The target was a core-binding (CB) domain-containing protein from a Candidatus Bathyarchaeota archaeon, possibly just one domain of it, and the binder was a nanobody (VHH).

Target sequence: MSGKPSEELRSIAETYGELRLQAEASARRMKECSKTLFKAFLRYVEKRRGEGATVQELLQAFLTEELGLDGEQDRGTRLSLARRFYALAAKRPRSPAEQASLLQYLEKEP

Starting nanobody: QVQLQESGGGLVQAGGSLRLSCAASGSISGIYPMGWYRQAPGKQRELVAAIRISGRTEYANSVKGRFTISRDNAANTVYLQMNSLKPEDTAVYYCNVERYDNNFYKNDYWGQGTQVTVSS

Structure prediction before any mutation:
């Protein structure tokens, strides 16, 4: 271990830099996962069309029932995915009718 | 505030049938997970049957083929049809509703329970 403060600080900075790169890679993987899950969610909504549930109820069902994210430890993940789905829905037009319905529902956030 | 009112319990002979109902009222609307639990004296409360938002159902092994859960979404009411009742089914039956708030915290609401007693 170096006896000089500047060497110790440089070592800490190197560790920070390594962790930052790892965090960026993880963020890219999370974004890719959320896109895959969003496509699955859209198929889930289409499959359930006409059964009487709203898209908000279907979002809850998808996250808690289909994905099994129904614990207190999963709250952060439920919320993060819901926000990602909202952002993706806003950027991803489908038919004009489907886009308006989905975006209107998702924009009625709590 | 969500209030649950159970009904349909009582005394019945083994082999008989009962139909439990649970109406939800208050600040509650839409489709949400609902279920029935039971607790016999000296035992822990156990799941009997549940119905998900999707309409999928789940049953304890001990009641499969004898009990049927169903839901009337317009009436905010869940039912438990109990057939071929056995003395082992004797318990207090509780209605349950699960709600997730806008921040995805889960809240459970429970009824006060209805007694089901099955005589031999």
């Amino acid at each position: 271990m170096s006896g000089k403060p500047s060497e110790e600080l440089r070592s800490i900075a190197e560790t920070y830099g390594e962790l930052r790169l790892q965090a960026e890679a993880s963020a890219r993987r999370m974004k890719e996962c959320s896109k895959t899950l969003f496509k699955a969610f859209l198929r889930y909504v289409e499959k359930r069309r006409g059964e009487g549930a709203t898209v908000q109820e279907l979002l809850q069902a998808f996250l808690t029932e289909e994905l099994g994210l129904d614990g207190e430890q999963d709250r952060g993940t439920r919320l993060s995915l819901a926000r990602r789905f909202y952002a993706l829905a806003a950027k991803r037009p489908r038919s004009p009718a489907e886009q308006a319905s989905l975006l209107q529902y998702l924009e009625k956030e709590p | 505030q969500v209030q649950l009112q159970e009904s349909g319990g009582g005394l019945v002979q083994a082999g008989g049938s009962l139909r439990l109902s649970c109406a939800a009222s208050g600040s509650i609307s839409g489709i949400y997970p609902m279920g029935w639990y039971r607790q016999a004296p000296g035992k822990q409360r156990e799941l009997v049957a549940a119905i998900r938002i999707s309409g999928r159902t789940e049953y304890a092994n001990s009641v499969k083929g004898r009990f049927t859960i169903s839901r009337d979404n317009a009436a905010n009411t869940v039912y438990l049809q109990m057939n071929s009742l056995k003395p082992e089914d004797t318990a207090v039956y509780y209605c349950n509703v699960e709600r997730y708030d806008n921040n995805f915290y889960k809240n459970d609401y429970w009824g006060q329970g209805t007694q089901v007693t099955v005589s031999s």

The site was mostly helical. It included the target's Glu57 to Glu66 stretch, acidic at both ends, and a basic patch of Arg75, Arg78 and Arg83, with Leu59, Leu63, Leu79 and Ala82 supplying nonpolar surface. Tyr44, Arg48 and the loop residues Gly52, Ala53, Asp70 and Pro110 completed it. The nanobody's CDR1 and CDR2 mainly faced the acidic stretch, while CDR3 reached the leucines and the basic patch. Residues are numbered sequentially along each chain, without an antibody numbering scheme.

All structures here were computer models, and every effect on binding was predicted from them rather than measured.

## Pro33→Lys/Ile53→Leu

Pro33→Lys/Ile53→Leu, in the nanobody's CDR1 and CDR2, was predicted to diminish binding sharply relative to the starting design. Pro33 had only grazed the target's Gln60, whereas Ile53 lay against Glu57, Gln60 and Ala61 and hydrogen-bonded to Glu65 through its backbone. The variant could not be placed reliably on the target. Losing proline's rigidity or moving the branch point of a well-seated side chain could each have been responsible.

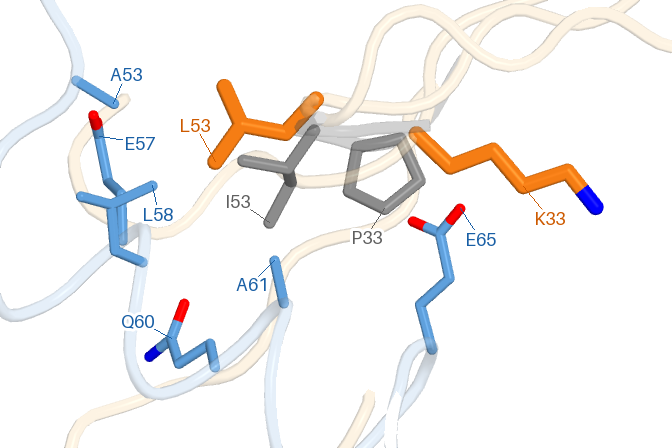
Pro33→Lys/Ile53→Leu near the target's Glu57, Gln60, Ala61 and Glu65, with old side chains in gray, new ones in orange and target residues in blue. The close-ups each come from a single predicted structure, whose polar contacts are dashed; some don't hold up in repeat predictions, and the text doesn't count them.

## Ile31→Gln

Ile31→Gln, in CDR1, had a strongly negative predicted effect. The isoleucine had rested on the target's Ala53 and Glu57, with a backbone hydrogen bond to the latter, and no dependable binding mode emerged without it. Glutamine could in principle keep that bond, so the likelier loss was the compact, nonpolar side chain.

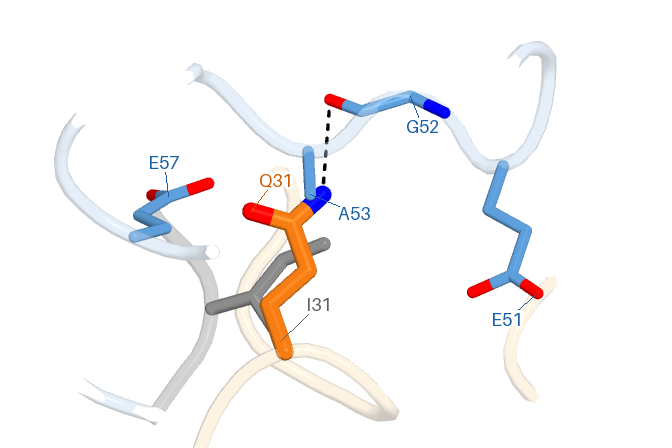
Ile31→Gln beside the target's Gly52, Ala53 and Glu57.

## Phe104→Gly

Phe104→Gly, in CDR3, was predicted to diminish binding. The ring had sat among the target's Leu63, Arg78, Leu79 and Ala82, with its backbone hydrogen-bonded to Arg78. The glycine variant's position was uncertain. Removing the side chain presumably left this largely hydrophobic pocket empty and loosened the loop.

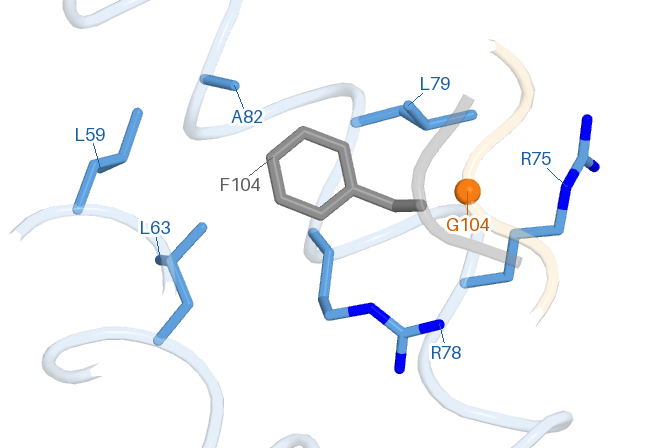
Phe104→Gly among the target's Leu63, Arg78, Leu79 and Ala82.

## Tyr100→Asn

For Tyr100→Asn, also in CDR3, the predicted effect was heavily negative. Tyrosine had spanned the target's Gln60, Thr64 and Arg78, and the variant gave no trustworthy complex. A broad ring can lie along the aliphatic portions of such polar side chains, and asparagine was probably too small to do the same.

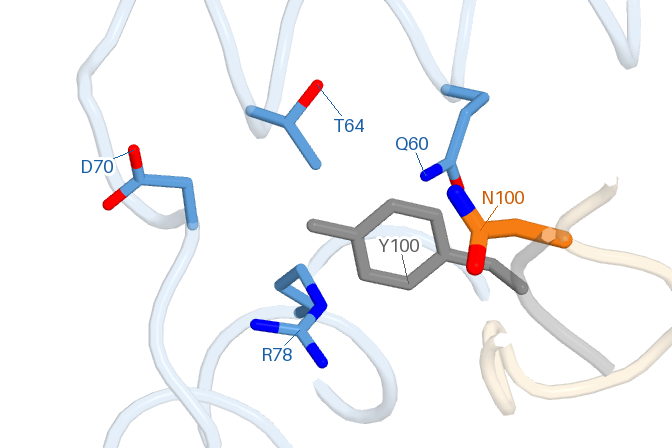
Tyr100→Asn near the target's Gln60, Thr64 and Arg78.

## Ser54→Gly

Ser54→Gly, in CDR2, was predicted to diminish binding greatly. Serine had hydrogen-bonded to the target's Glu65 through both its backbone and its hydroxyl, a good arrangement for holding a carboxylate. With glycine the nanobody found no convincing placement, plausibly because the hydroxyl was gone and the turn more flexible.

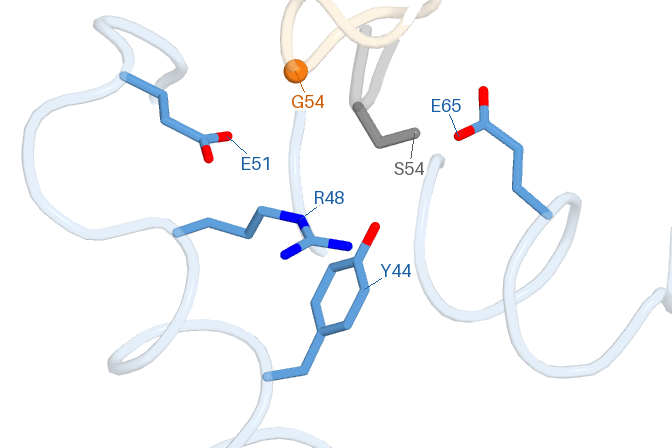
Ser54→Gly near the target's Tyr44, Arg48 and Glu65.

## Asn102→Ser

Asn102→Ser, in CDR3, left predicted binding essentially unchanged and was not carried forward. Asparagine had leaned on the target's terminal Pro110, while serine only brushed Pro110 and Leu79. That peripheral contact apparently contributed little.

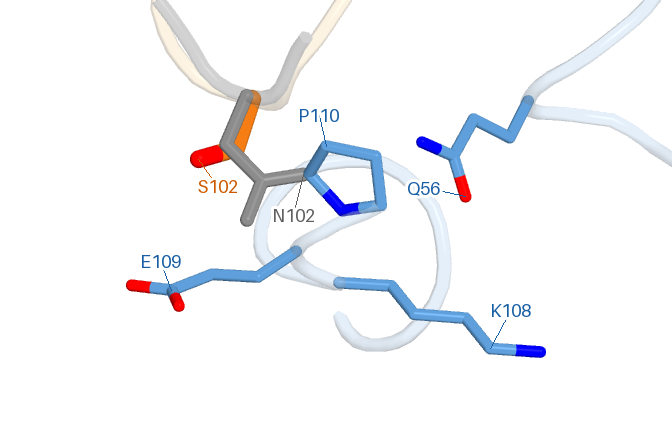
Asn102→Ser near the target's Glu109 and Pro110.

## Ile31→Phe/Asn102→Asp

Pairing mutations in CDR1 and CDR3, Ile31→Phe/Asn102→Asp had a large negative predicted effect. Neither Ile31's contacts with the target's Ala53 and Glu57 nor Asn102's with Pro110 had a reliable counterpart, as the complex was poorly defined. The earlier single mutations made position 31 the stronger suspect, with a ring perhaps too bulky there, but the new charge at 102 could not be excluded.

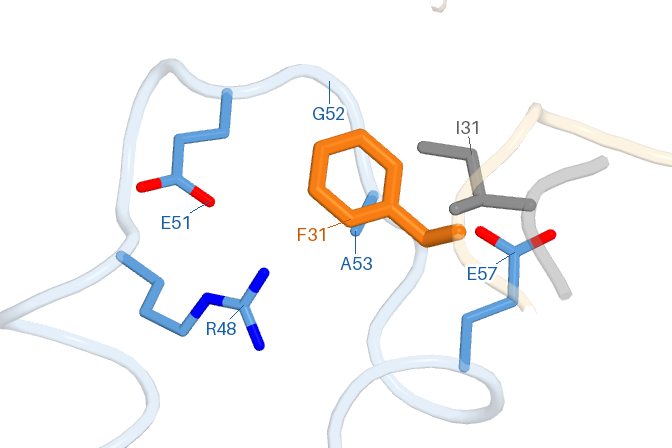
Ile31→Phe beside the target's Gly52, Ala53 and Glu57.

## Tyr105→Asp

Tyr105→Asp, in the nanobody's CDR3, was predicted to diminish binding. The tyrosine had lain against the target's Arg75. Aspartate might seem a natural partner for arginine, but the variant did not settle into a clear orientation. Arg75 seemed better served by a broad aromatic surface than by a short opposite charge.

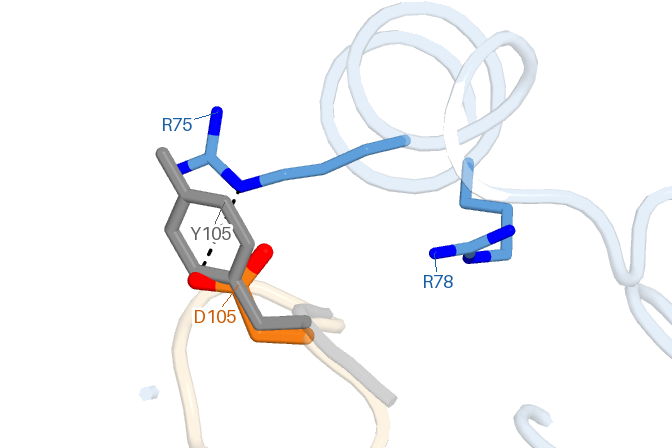
Tyr105→Asp near the target's Arg75 and Arg78.

## Lys106→His

The predicted effect of Lys106→His, in CDR3, was strongly negative. Lysine had donated a hydrogen bond to the backbone of the target's Asp70, and the histidine variant could not be positioned with confidence. Shorter and mostly uncharged, histidine probably could not reproduce that link.

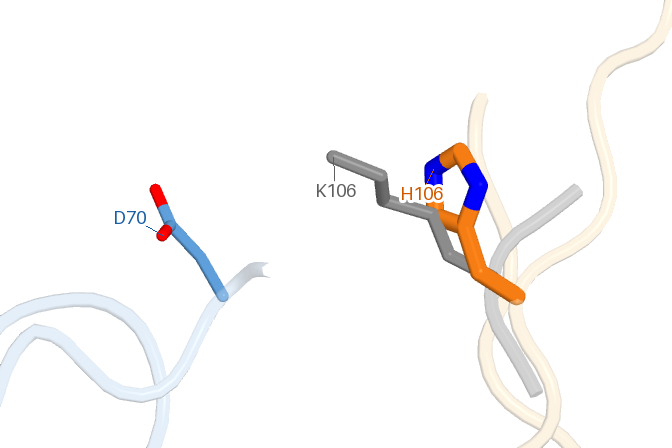
Lys106→His near the target's Asp70.

## Tyr100→Ile/Asn102→Ile

Two CDR3 mutations, Tyr100→Ile/Asn102→Ile, were together predicted to diminish binding severely. Tyr100 had covered the target's Gln60, Thr64 and Arg78, and Asn102 had met Pro110, but the variant had no credible placement. Taken with Tyr100→Asn, this suggested that position 100 needed the ring's breadth and that hydrophobicity was not enough, although Ile102 may have shared the blame.

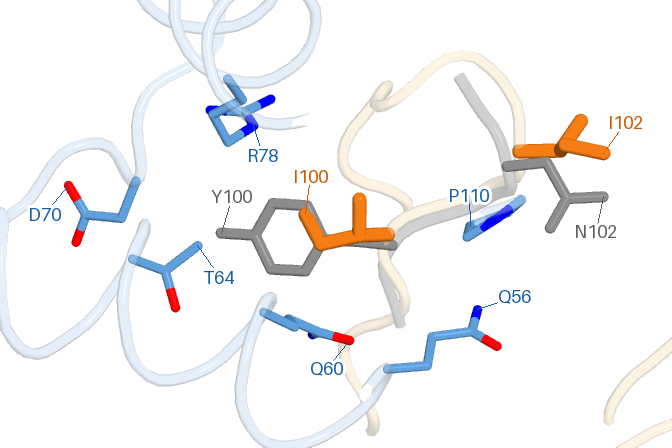
Tyr100→Ile/Asn102→Ile near the target's Gln60, Thr64, Arg78 and Pro110.

## Pro33→Arg

Pro33→Arg, in CDR1, had a markedly negative predicted effect and left the binding mode unresolved. Proline's faint contact with the target's Gln60 hardly explained so large a loss. Since the variant containing Lys33 had fared similarly, either proline helped shape the loop or there was no room for a long cationic side chain.

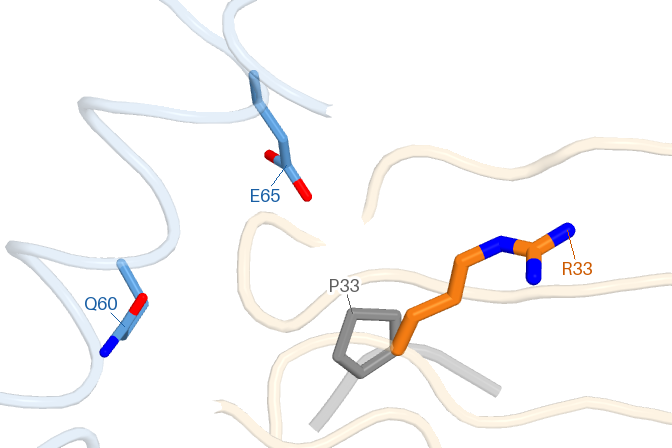
Pro33→Arg near the target's Gln60 and Glu65.

## Arg52→Lys

Arg52→Lys, in CDR2, was predicted to boost binding, and this variant replaced the starting design as the running best. Both side chains lay against the target's Glu65, so the contacts did not explain the gain. Lysine kept a positive charge beside the acidic stretch, and its slimmer tip may simply have fitted more easily.

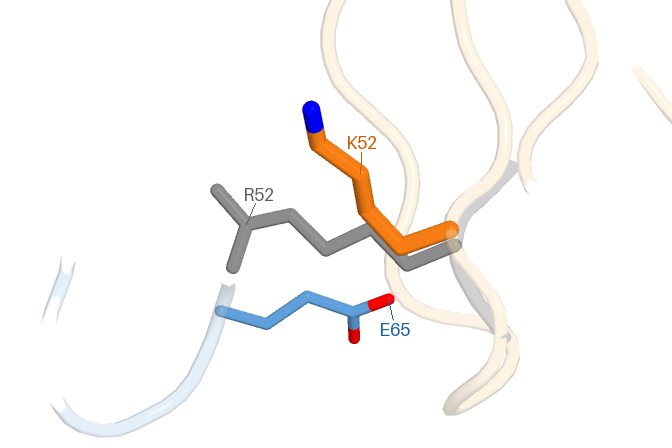
Arg52→Lys beside the target's Glu65.

## Glu98→Ile/Asn103→Arg

Added to the Lys52 design, Glu98→Ile/Asn103→Arg in CDR3 had a positive predicted effect, and both mutations were carried forward. Position 98 made no consistent target contact as either residue. Arg103 kept asparagine's backbone hydrogen bond to the target's Arg75 and also reached Pro110, lying against it and hydrogen-bonding to its backbone, though this brought a positive charge close to Arg83. The gain could have come from that extra reach or from an indirect effect of Ile98 on the loop; this variant could not separate them.

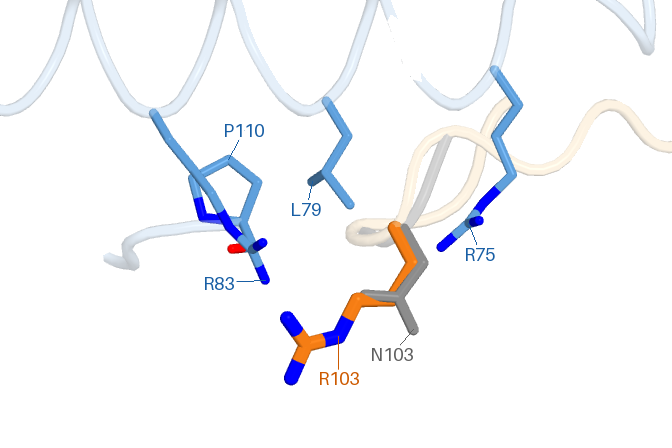
Asn103→Arg among the target's Arg75, Arg83 and Pro110.

## Ile31→Lys

Ile31→Lys, in CDR1, was predicted to diminish binding substantially compared with the running best. Lysine stayed against the target's Glu57 and formed a salt bridge with it, but isoleucine's backbone hydrogen bond and its contact with Ala53 were lost. The nanobody shifted, so that its Ile53 left the target's Glu57 and Gln60 while its Phe104 met the target's Tyr105. An exposed ion pair was apparently poor compensation for the snug fit of isoleucine.

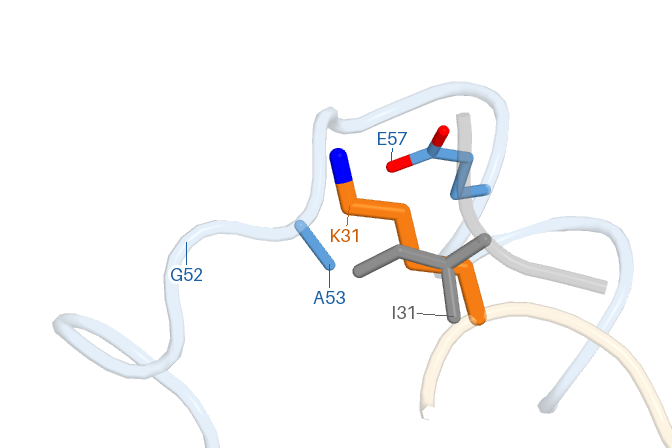
Ile31→Lys beside the target's Ala53 and Glu57.

## Phe104→Trp

Phe104→Trp, in CDR3, was predicted to boost binding and became the running best. By this stage phenylalanine touched the target's Leu59 as well as Leu63, Arg78, Leu79 and Ala82. Tryptophan kept all of these and the backbone hydrogen bond to Arg78, and extended to Gln60. The larger indole probably filled the pocket more completely, outweighing a lost contact between the nanobody's Ile53 and the target's Glu57.

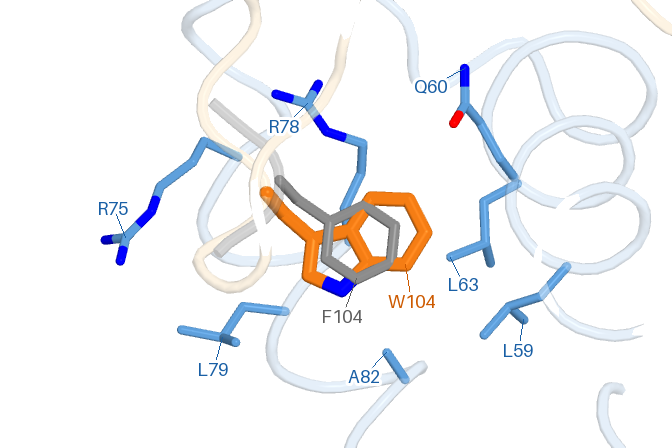
Phe104→Trp among the target's Leu59, Gln60, Leu63, Arg78, Leu79 and Ala82.

## Trp104→Tyr

At the same position, Trp104→Tyr had a negative predicted effect, so tryptophan stayed. Tyrosine held on to the target's Leu63, Arg78, Leu79 and Ala82, and to the backbone hydrogen bond, but no longer reached Leu59 or Gln60. The nanobody's Tyr100 also lost touch with Gln60. As with glycine and phenylalanine, the comparison pointed to a pocket that rewarded a larger nonpolar surface.

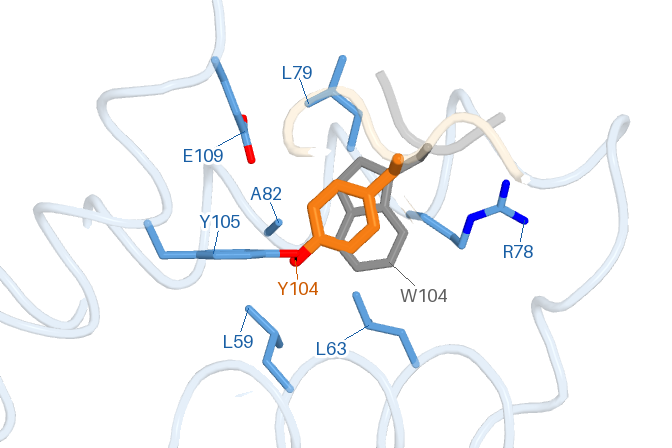
Trp104→Tyr among the target's Leu59, Leu63, Arg78, Leu79 and Ala82.

## Arg56→Asn/Lys106→His

Arg56→Asn/Lys106→His, in CDR2 and CDR3, was predicted to diminish binding drastically. Arg56 had formed a salt bridge with the target's Glu66, despite lying near the like-charged Arg48, and Lys106 had bonded to the Asp70 backbone. The variant yielded no reliable complex. Lys106→His alone had already had a strongly negative predicted effect, so this said little about the value of Arg56.

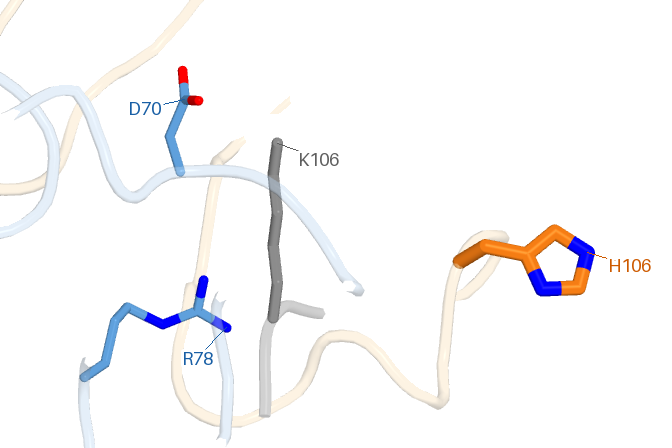
Lys106→His near the target's Asp70 and Arg78, with the variant laid onto the earlier design's pose.

## Arg103→Asn

The CDR3 reversion Arg103→Asn made no appreciable difference to predicted binding, and the running best kept arginine. Both residues made the backbone hydrogen bond to the target's Arg75. In the Trp104 design, arginine no longer held Pro110 and sat near the positive charges of Arg75 and Arg83, so its side chain seemed to offer little. This hinted that Ile98 had supplied the earlier paired gain, though the change at 104 in between left that uncertain.

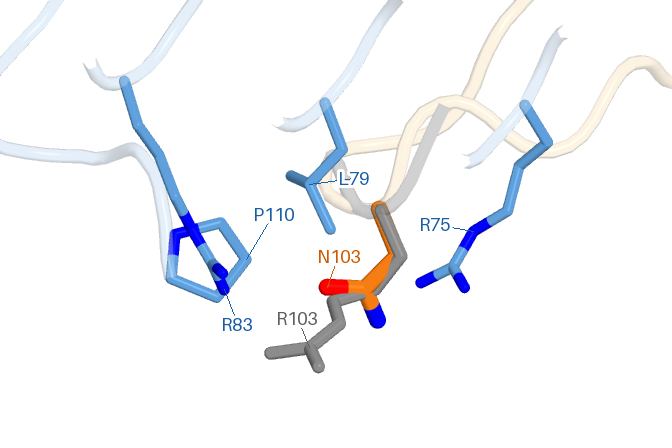
Arg103→Asn near the target's Arg75, Arg83 and Pro110.

## The final design and what the target favored

The best design overall carried Arg52→Lys/Glu98→Ile/Asn103→Arg/Phe104→Trp. It was predicted to bind far better than the starting nanobody, with moderate confidence in the modelled interface.

Final nanobody: QVQLQESGGGLVQAGGSLRLSCAASGSISGIYPMGWYRQAPGKQRELVAAIKISGRTEYANSVKGRFTISRDNAANTVYLQMNSLKPEDTAVYYCNVIRYDNRWYKNDYWGQGTQVTVSS

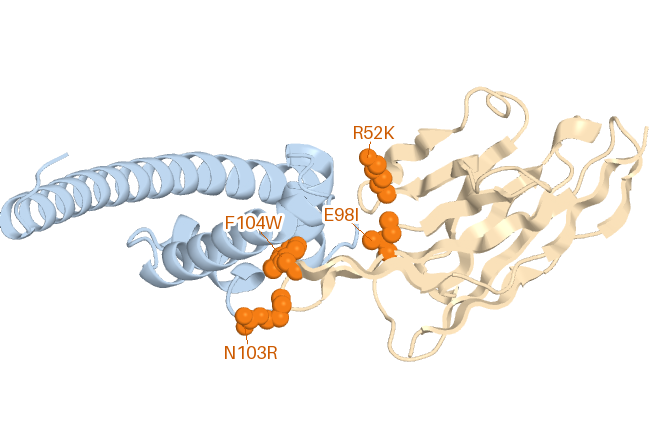
The whole final complex, with the target in pale blue, the nanobody in pale orange and the side chains that differ from the start as orange spheres.

The predictions favored a large aromatic anchor at nanobody position 104, with tryptophan the best of those tried in the target's Leu59, Leu63, Leu79 and Ala82 pocket. Around it they favored tyrosine at 100, across Gln60, Thr64 and Arg78, tyrosine at 105 against Arg75, and the long reach of Lys106 to the Asp70 backbone.

On the acidic side, they favored compact, nonpolar Ile31 against the target's Ala53 and Glu57, the Ser54 hydroxyl on Glu65, lysine over arginine at 52, and keeping Pro33. Ile53 and Arg56 made plausible contacts but were never changed alone, and neither was position 98, where isoleucine may have helped indirectly. Position 102 tolerated serine, and 103 took asparagine or arginine, apparently contributing mainly through its backbone.

The predictions argued against shrinking the aromatic residues, removing hydrogen-bond donors at 54 or 106, putting long basic side chains at 33, and trading a close-fitting nonpolar or aromatic contact for a complementary charge, as at 31 and 105.